User: The target is the bacterial 3-oxoacyl-[acyl-carrier-protein] reductase FabG: MPNALVTGAGTGIGKAIAERLARDGFKVWVTDLDGERAKAVGEALGMPYLPLDVTSRKDLEAARDRVFREDGRLDVLVANAGVSTMNRFLDLTEEEWDFNLTVNAKGTFLTLQTFARAMVHQPLMPGRELRGKIIAIASMAARQAAPLLAHYTASKFAVLGLVQAVAKELAPYRITVNAVNPGFVRTSMQEREVLWESQLRGISPEEVVQEYIRQTPLGRLELPEDVAKVVSFLAGPDSDFITGEAVEVNGGAWIF
The starting minibinder is: MSPESRKMLRYLIRRYLAAPPDSDEARELKLFIIRRARRNGFDLSDDISDEEFRRFAREFLAS

Folding the sequences together gives this model.
Amino acid sequence: MPNALVTGAGTGIGKAIAERLARDGFKVWVTDLDGERAKAVGEALGMPYLPLDVTSRKDLEAARDRVFREDGRLDVLVANAGVSTMNRFLDLTEEEWDFNLTVNAKGTFLTLQTFARAMVHQPLMPGRELRGKIIAIASMAARQAAPLLAHYTASKFAVLGLVQAVAKELAPYRITVNAVNPGFVRTSMQEREVLWESQLRGISPEEVVQEYIRQTPLGRLELPEDVAKVVSFLAGPDSDFITGEAVEVNGGAWIF
Amino acid sequence: MSPESRKMLRYLIRRYLAAPPDSDEARELKLFIIRRARRNGFDLSDDISDEEFRRFAREFLAS
């Protein structure tokens, strides 16, 4: 039975990823900053769970050590934990900047490095040419900036740069590293962003959502399950020759 | 605690106190604050009551 660990798996995209990988036959370690949310998802799936703050090297090392003690390996790592806030650039504070960079950029770095340090020593997956697979959830904002999101955009561009560099360095160890770039996904995070954007621009929340839909050629908001399907592809054998790639899953909201 | 850590905690606490009570935002901010405060030597439990946590939050901003 292959295993996976998903960060930020207590809600939204991370929860949908954990659910999808469980259906695919993975043993899924459900992790989240909110231990109660991780427990709820883990129990519903019959999967192990633990609280995990991706900005804490100690938390990440403890999670890694537990996974390797119990399972002897990690086949798929999904680095999904992240935060988002909105503000006009001229009003953006250093603290707001640091919050987004610390969780999204540094948190992804710490997650990838902590688990990769163990994964490089594990055997190849049975009948495969790879030791394991790493998948980072970035964003459409990692390709094309949006107003009100300068700090978030910077943090997600950093994730893509990290994926590219780490993919090259881990290839000799037979570990792939890829990203997924979601678009406008119906989540609690997006609901908060809609309210902030509504206040900052002086338009209704409903108009903000309609603008997101109008920007999406496939004509609806993305669902967490739309993202999870692509993560399933990157976690499985059909993508074993893909590394350093970022897959756009946004319904056409950004092309190129 | 470093000046950068203090500034970050103050920012997160101000957002927490401004967020609607019992919201998902307030819940998530509380946990971020607790974990960072513990790394900086504060004795806070993940299951601290909202009332006790708000007292900590206000005292921290006043310091």
């Amino acid at each position: 039975m292959p295993n996976a660990l998903v960060t930020g798996a207590g809600t939204g995209i991370g929860k949908a990823i954990a659910e999808r990988l469980a259906r695919d036959g993975f043993k899924v370690w459900v992790t989240d900053l909110d231990g109660e949310r991780a427990k709820a998802v883990g129990e519903a799936l019959g999967m192990p769970y633990l609280p995990l703050d991706v900005t804490s090297r100690k938390d990440l090392e403890a999670a890694r050590d537990r996974v390797f003690r119990e399972d002897g390996r990690l086949d798929v790592l999904v680095a999904n934990a992240g935060v988002s806030t909105m503000n006009r650039f001229l009003d953006l504070t250093e603290e707001e900047w640091d919050f987004n960079l610390t969780v999204n950029a540094k948190g992804t770095f710490l997650t990838l490095q902590t688990f990769a340090r163990a994964m490089v020593h594990q055997p190849l997956m049975p009948g495969r040419e790879l030791r394991g697979k790493i998948i980072a959830i970035a964003s459409m904002a990692a390709r094309q900036a949006a107003p009100l999101l300068a700090h978030y955009t910077a943090s997600k561009f950093a994730v893509l740069g990290l994926v590219q560099a780490v993919a090259k360095e881990l290839a000799p160890y037979r570990i792939t590293v890829n990203a997924v770039n979601p678009g406008f996904v119906r989540t609690s995070m997006q609901e908060r962003e809609v309210l902030w954007e509504s206040q900052l621009r002086g338009i209704s929340p409903e108009e903000v959502v309609q603008e997101y839909i109008r920007q999406t050629p496939l004509g609806r908001l993305e669902l967490p399950e739309d993202v999870a399907k692509v993560v399933s592809f990157l976690a499985g054998p059909d993508s074993d020759f893909i590394t350093g790639e970022a897959v756009e899953v946004n319904g056409g909201a950004w092309i190129f | 605690m470093s000046p950068e850590s203090r500034k970050m905690l103050r920012y997160l606490i101000r957002r927490y106190l401004a967020a609607p009570p019992d919201s998902d935002e307030a819940r998530e901010l509380k946990l971020f604050i607790i974990r960072r405060a513990r790394r900086n030597g504060f004795d806070l439990s993940d299951d601290i009551s909202d009332e006790e946590f708000r007292r900590f939050a206000r005292e921290f901003l006043a310091s």
Where does it sit?

Advisor: Its first two helices cover a hydrophobic patch formed by the target's Leu33, Val83, Phe99 and Val103. Around this lie charged target residues, including Asp34, Arg37, Asp53, Asp59, Glu95, Glu96 and Arg192. All structures, and all gains, losses and neutral effects, are estimated by computation rather than measured.

User: What happens with histidine in place of the binder's Phe32?

Advisor: This candidate is predicted to bind more tightly and becomes the parent sequence, the best so far and the basis for further mutations. The smaller ring on helix 2 keeps the target's Leu33 and Phe99 but gives up Val83 and Val103. Meanwhile the binder's Arg15 gains contact with the target's Trp196, and its Arg35 with Leu33. A ring with a polar group may suit this spot.

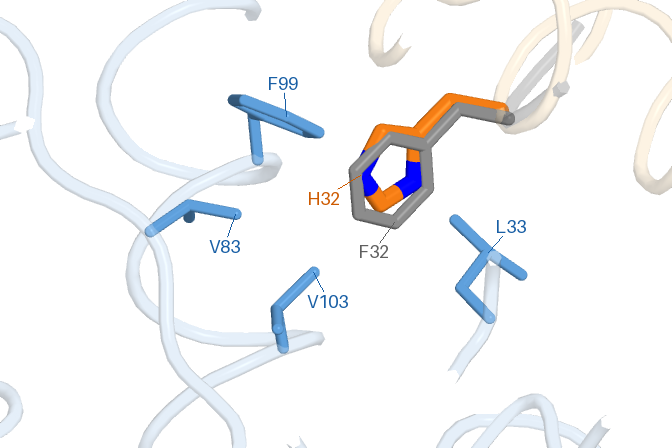
Histidine in place of Phe32 near the target's Leu33, Val83, Phe99 and Val103, with the old side chain gray, the new one orange and target residues blue. Dashes in these pictures mark polar contacts in a single prediction; the text counts only contacts that most of the models share.

User: And lysine in place of Arg27?

Advisor: It is expected to be a much weaker binder, so the parent sequence stays. Arg27, on helix 2, forms salt bridges with the target's Asp34 and Glu36, while lysine finds no lasting partner. The charge is the same, so arginine's reach and broad hydrogen-bonding tip probably matter.

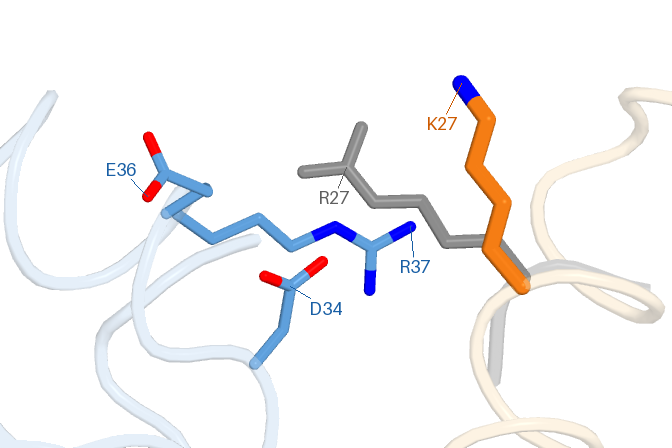
Lysine in place of Arg27, with the target's Asp34, Glu36 and Arg37.

User: What about leucine in place of Arg15, arginine in place of Glu25 and lysine in place of Leu31?

Advisor: The candidate is predicted to bind far more weakly and is dropped. Its placement is uncertain, so the new contacts are unknown. In the parent sequence, Arg15 lies against the target's Trp196, Glu25 against Arg192, and Leu31 against Leu33 and Asp34. Repulsion from Arg192 or lost hydrophobic packing could contribute, but the mutations cannot be separated.

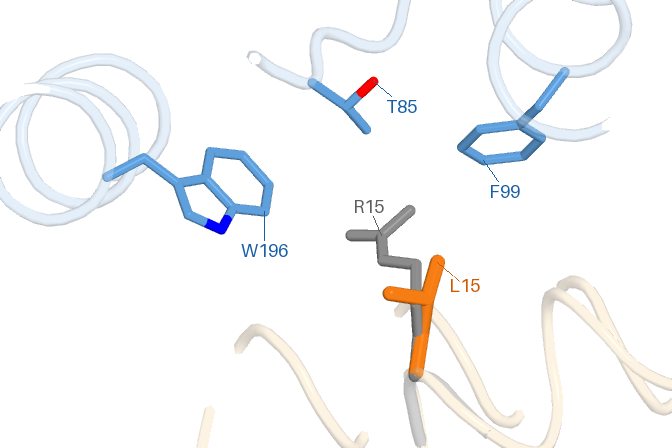
Leucine in place of Arg15, laid onto the earlier design's pose, with the target's Thr85, Phe99 and Trp196.

User: How about lysine in place of Glu25 and tyrosine in place of Arg27?

Advisor: A much weaker binder is expected, with no reliable binding position, and neither mutation is kept. Tyrosine cannot reproduce Arg27's salt bridges, and lysine may bring a positive charge near the target's Arg192. Either could be responsible.

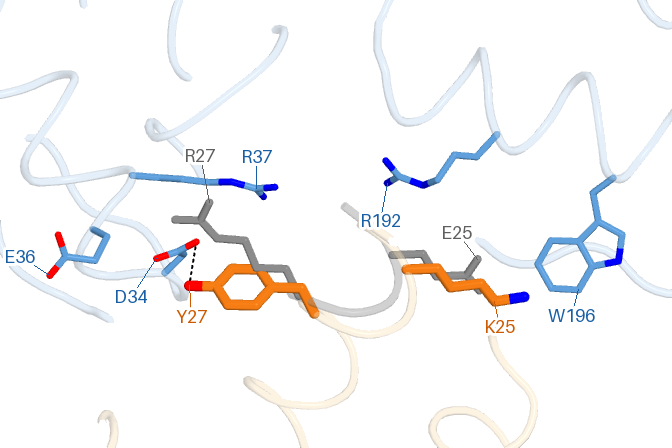
Tyrosine in place of Arg27 and lysine in place of Glu25, with the target's Asp34, Glu36, Arg37, Arg192 and Trp196.

User: Serine in place of Asp24, with methionine in place of Arg39?

Advisor: This pair is predicted to bind more weakly and is set aside. Asp24's salt bridge to the target's Arg37 becomes a hydrogen bond from serine. Further along helix 2, methionine loses Arg39's bridge to the target's Asp53 and gains nothing steady. Both remove charge pairing, which plausibly explains the decline.

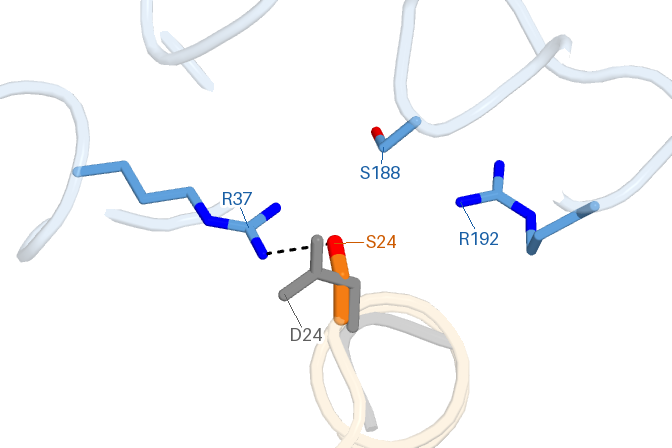
Serine in place of Asp24, with the target's Arg37, Ser188 and Arg192.

User: What of lysine in place of Glu4, glutamine in place of Met8 and glutamate in place of Pro20?

Advisor: The result is expected to be a stronger binder, and all three enter the parent sequence. The contacts do little to explain it. On helix 1, Lys4 just grazes the target's Asp98, and Gln8 only brushes Glu95, Asp98 and Phe99, where methionine rests firmly. Loop position 20 has no steady contact either way, and the binder's Arg15 leaves the target's Trp196. Lysine may suit the acidic surroundings better than glutamate.

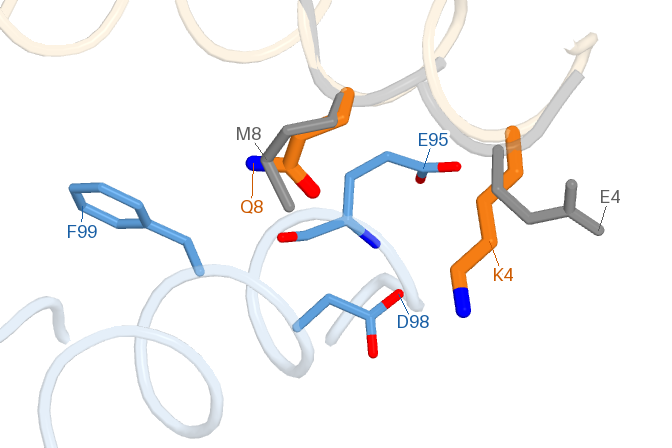
Glutamine in place of Met8 and lysine in place of Glu4, with the target's Glu95, Asp98 and Phe99.

User: And phenylalanine in place of Glu25, with aspartate in place of Glu28?

Advisor: This candidate is predicted to bind more tightly and takes over as the parent sequence. Glu25 touches only the target's Arg192, whereas phenylalanine also reaches Thr85 and Trp196. The shorter Asp28 keeps the salt bridge to the target's Arg37 but loses the one to Arg192. The binder's Gln8, Arg15 and Leu29 also settle against the target's Glu95, Thr85 and Phe99, respectively. Added aromatic packing is a plausible cause, though neither mutation is tested alone.

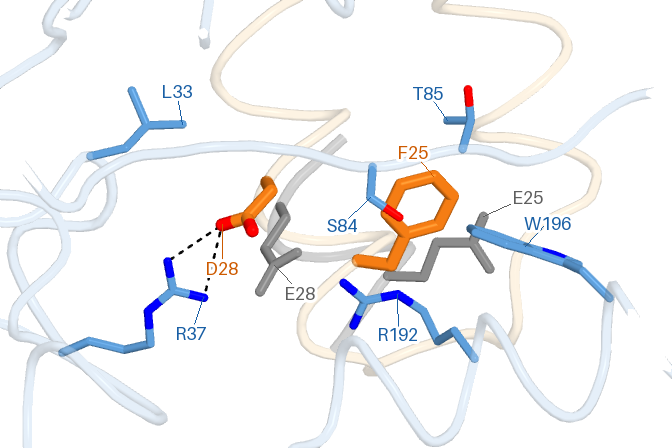
Phenylalanine in place of Glu25 and aspartate in place of Glu28, with the target's Leu33, Arg37, Ser84, Thr85, Arg192 and Trp196.

User: What does isoleucine in place of Arg15 do?

Advisor: It is predicted to bind about as tightly, and the parent sequence is unchanged. Arg15, on helix 1, touches the target's Thr85 and forms a salt bridge with Glu96, while isoleucine holds no contact. That bridge apparently adds little, perhaps because water competes for it.

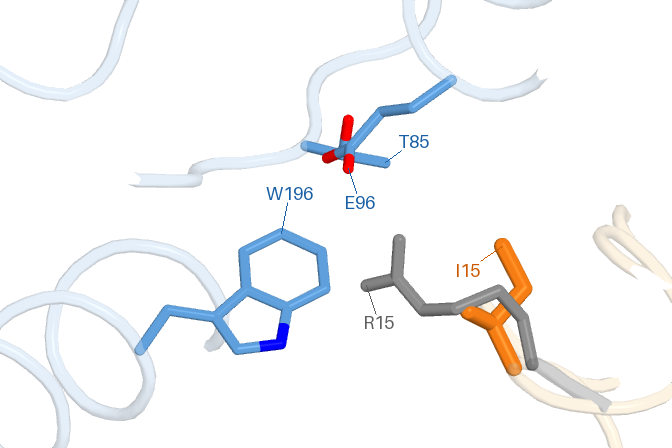
Isoleucine in place of Arg15, with the target's Thr85, Glu96 and Trp196.

User: And leucine in place of Arg35?

Advisor: That is expected to be a far weaker binder, so arginine stays. Its salt bridge from helix 2 to the target's Asp59 disappears, and leucine instead lies against Asp53. A hydrophobic group offers an aspartate no charge partner, which probably makes this a costly exchange.

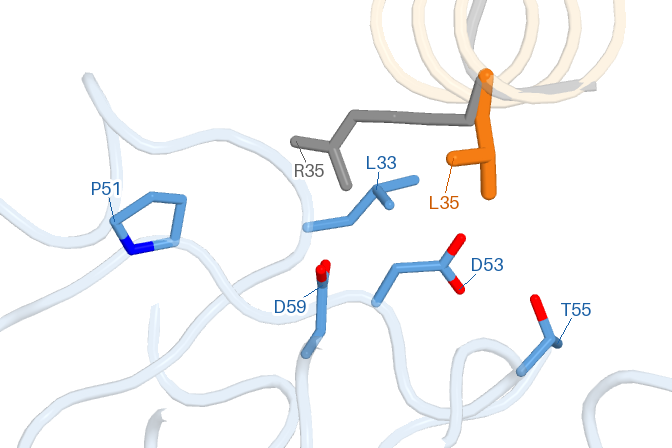
Leucine in place of Arg35, with the target's Leu33, Pro51, Asp53, Thr55 and Asp59.

User: What about glutamate in place of both Asp28 and Leu29?

Advisor: The candidate is predicted to bind much more weakly, cannot be placed with confidence, and is discarded. Asp28 pairs with the target's Arg37, and Leu29 rests on Phe99. Earlier designs accommodate Glu28, so a charge at position 29 beside the hydrophobic patch is the likelier problem, though it is not isolated.

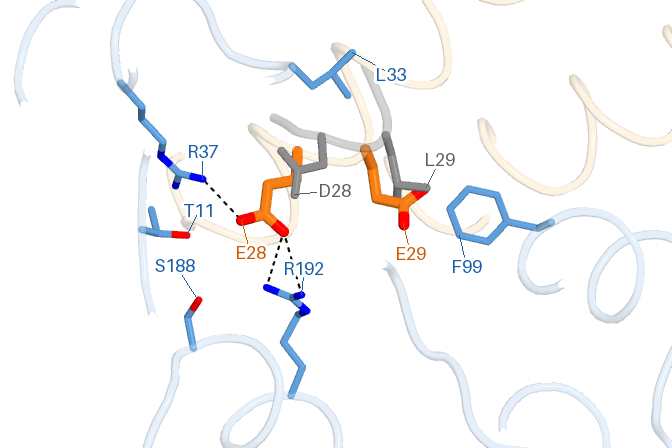
Glutamate in place of Asp28 and Leu29, with the target's Thr11, Leu33, Arg37, Phe99, Ser188 and Arg192.

User: Leucine in place of Gln8, glutamate in place of Arg15 and histidine in place of Arg27?

Advisor: Together they are expected to make a weaker binder, and the parent sequence stands. Leu8 touches the target's Phe99 but loses glutamine's hydrogen bond to the Glu95 backbone. Glu15 lacks arginine's contacts with the target's Thr85 and Glu96, and His27 makes a hydrogen bond to Asp34 instead of a salt bridge. These polar losses may outweigh the new packing.

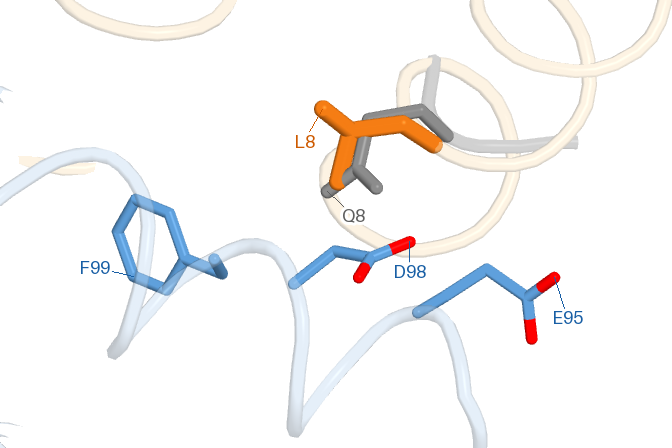
Leucine in place of Gln8, with the target's Glu95, Asp98 and Phe99.

User: How does tyrosine in place of both Asp28 and His32 fare?

Advisor: It is predicted to bind more tightly and becomes the parent sequence. Position 28 trades its salt bridge with the target's Arg37 for packing against Leu33, Val83 and Phe99. Tyr32 keeps the target's Leu33 and Phe99 and adds Val103, and the binder's Phe25 now reaches Phe99 too. Fuller coverage of the hydrophobic patch probably helps, with the credit belonging to the pair.

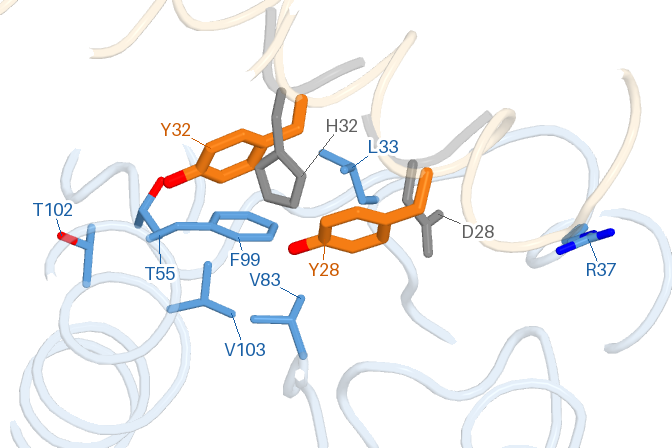
Tyrosine in place of His32 and Asp28, with the target's Leu33, Arg37, Thr55, Val83, Phe99, Thr102 and Val103.

User: And arginine in place of Tyr11, with alanine in place of Arg27?

Advisor: This is expected to be a much weaker binder, with no dependable docking position, and it is not kept. Tyr11, on helix 1, lies across the target's Glu95, Glu96 and Phe99, while Arg27 pairs with Asp34. Losing the ring, the salt bridge or both could account for it.

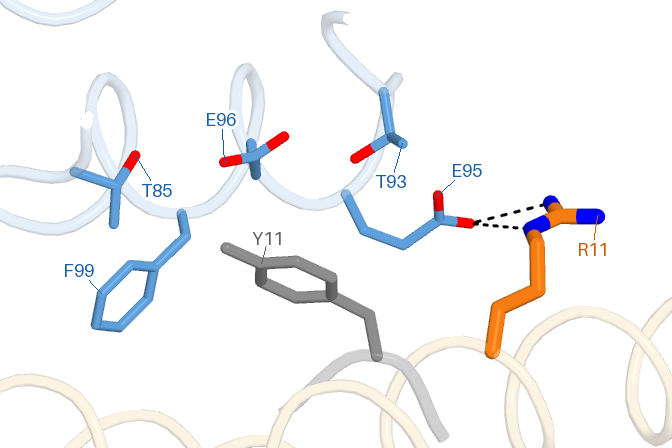
Arginine in place of Tyr11, with the target's Thr85, Thr93, Glu95, Glu96 and Phe99.

User: What about tyrosine in place of Leu12, glutamate in place of Arg35 and glutamate in place of Asp47?

Advisor: The candidate is predicted to bind far more weakly and is left behind, its placement unresolved. Leu12 touches the target's Phe99, Arg35 bridges to Asp59, and the loop residue Asp47 sits near the like-charged Glu36. Reversing the charge at position 35 is suspect, given the leucine result there, but tyrosine might also crowd the interface.

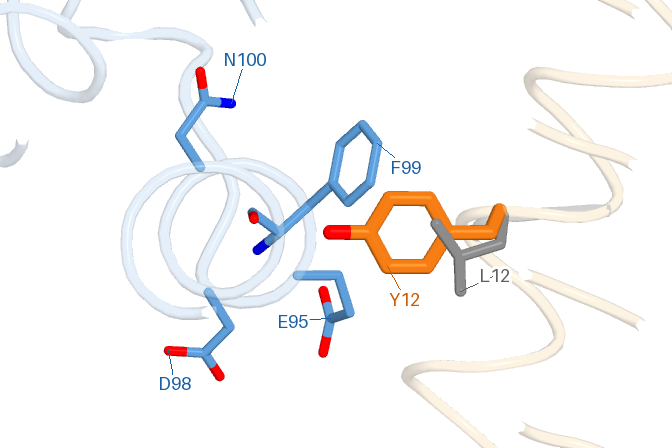
Tyrosine in place of Leu12, laid onto the earlier design's pose, with the target's Glu95, Asp98, Phe99 and Asn100.

User: Arginine in place of Gln8, with phenylalanine in place of Tyr32?

Advisor: A far weaker binder is expected, without a trustworthy pose, so the parent sequence remains. Gln8 hydrogen-bonds to the target's Glu95 backbone, and Tyr32 covers Leu33, Phe99 and Val103. The result fits a preference for a polar ring at position 32, but the longer, charged Arg8 could equally be responsible.

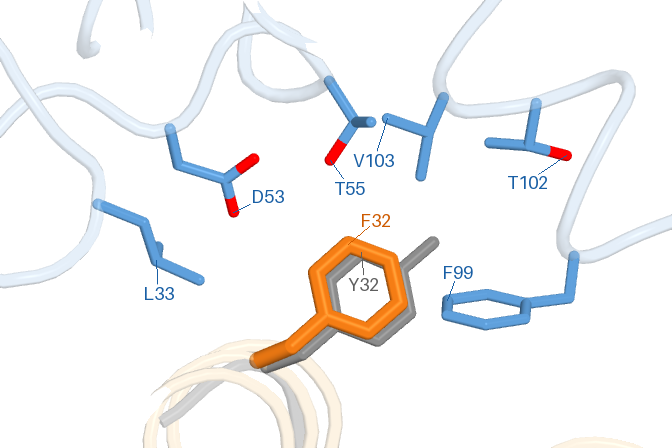
Phenylalanine in place of Tyr32, laid onto the earlier design's pose, with the target's Leu33, Asp53, Thr55, Phe99, Thr102 and Val103.

User: Which design is best overall?

Advisor: The candidate that introduces Tyr28 and Tyr32, which also carries Lys4, Gln8, Glu20 and Phe25. It is predicted to bind far more tightly than the starting design, with a confidently modelled interface.

Its sequence is: MSPKSRKQLRYLIRRYLAAEPDSDFARYLKLYIIRRARRNGFDLSDDISDEEFRRFAREFLAS

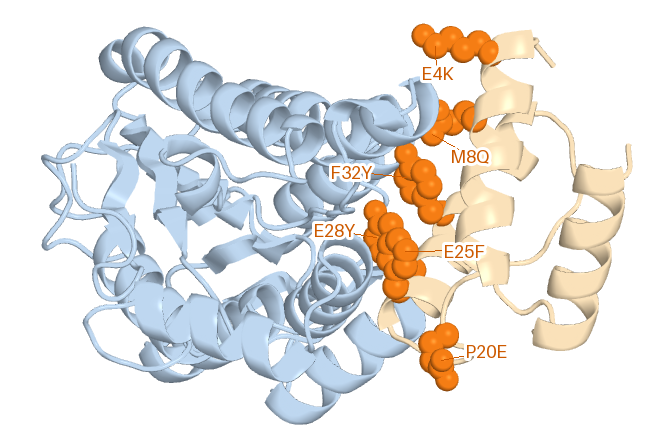
The whole final complex, with the target pale blue, the binder pale orange and side chains that differ from the start as orange spheres.

User: What does this target want from a binder?

Advisor: The predictions favor aromatic coverage of the target's Leu33, Val83, Phe99, Val103 and Trp196, supplied by the binder's Phe25, Tyr28 and Tyr32 and flanked by Tyr11 and leucines 12, 29 and 31. At position 32, a ring with a polar group appears preferable.

Around that center, the clearest preferences are for arginine at binder positions 27 and 35, facing the target's Asp34 and Asp59. Evidence from combined mutations also supports the binder's Asp24, Arg39 and Gln8, opposite the target's Arg37, Asp53 and Glu95 backbone. Position 15 tolerates losing its salt bridge.

The predictions argue against replacing Arg27, even with lysine, or Arg35. More tentatively, they disfavor a positive charge at position 25 and charged side chains at positions 11, 29 and 31, beside the hydrophobic patch.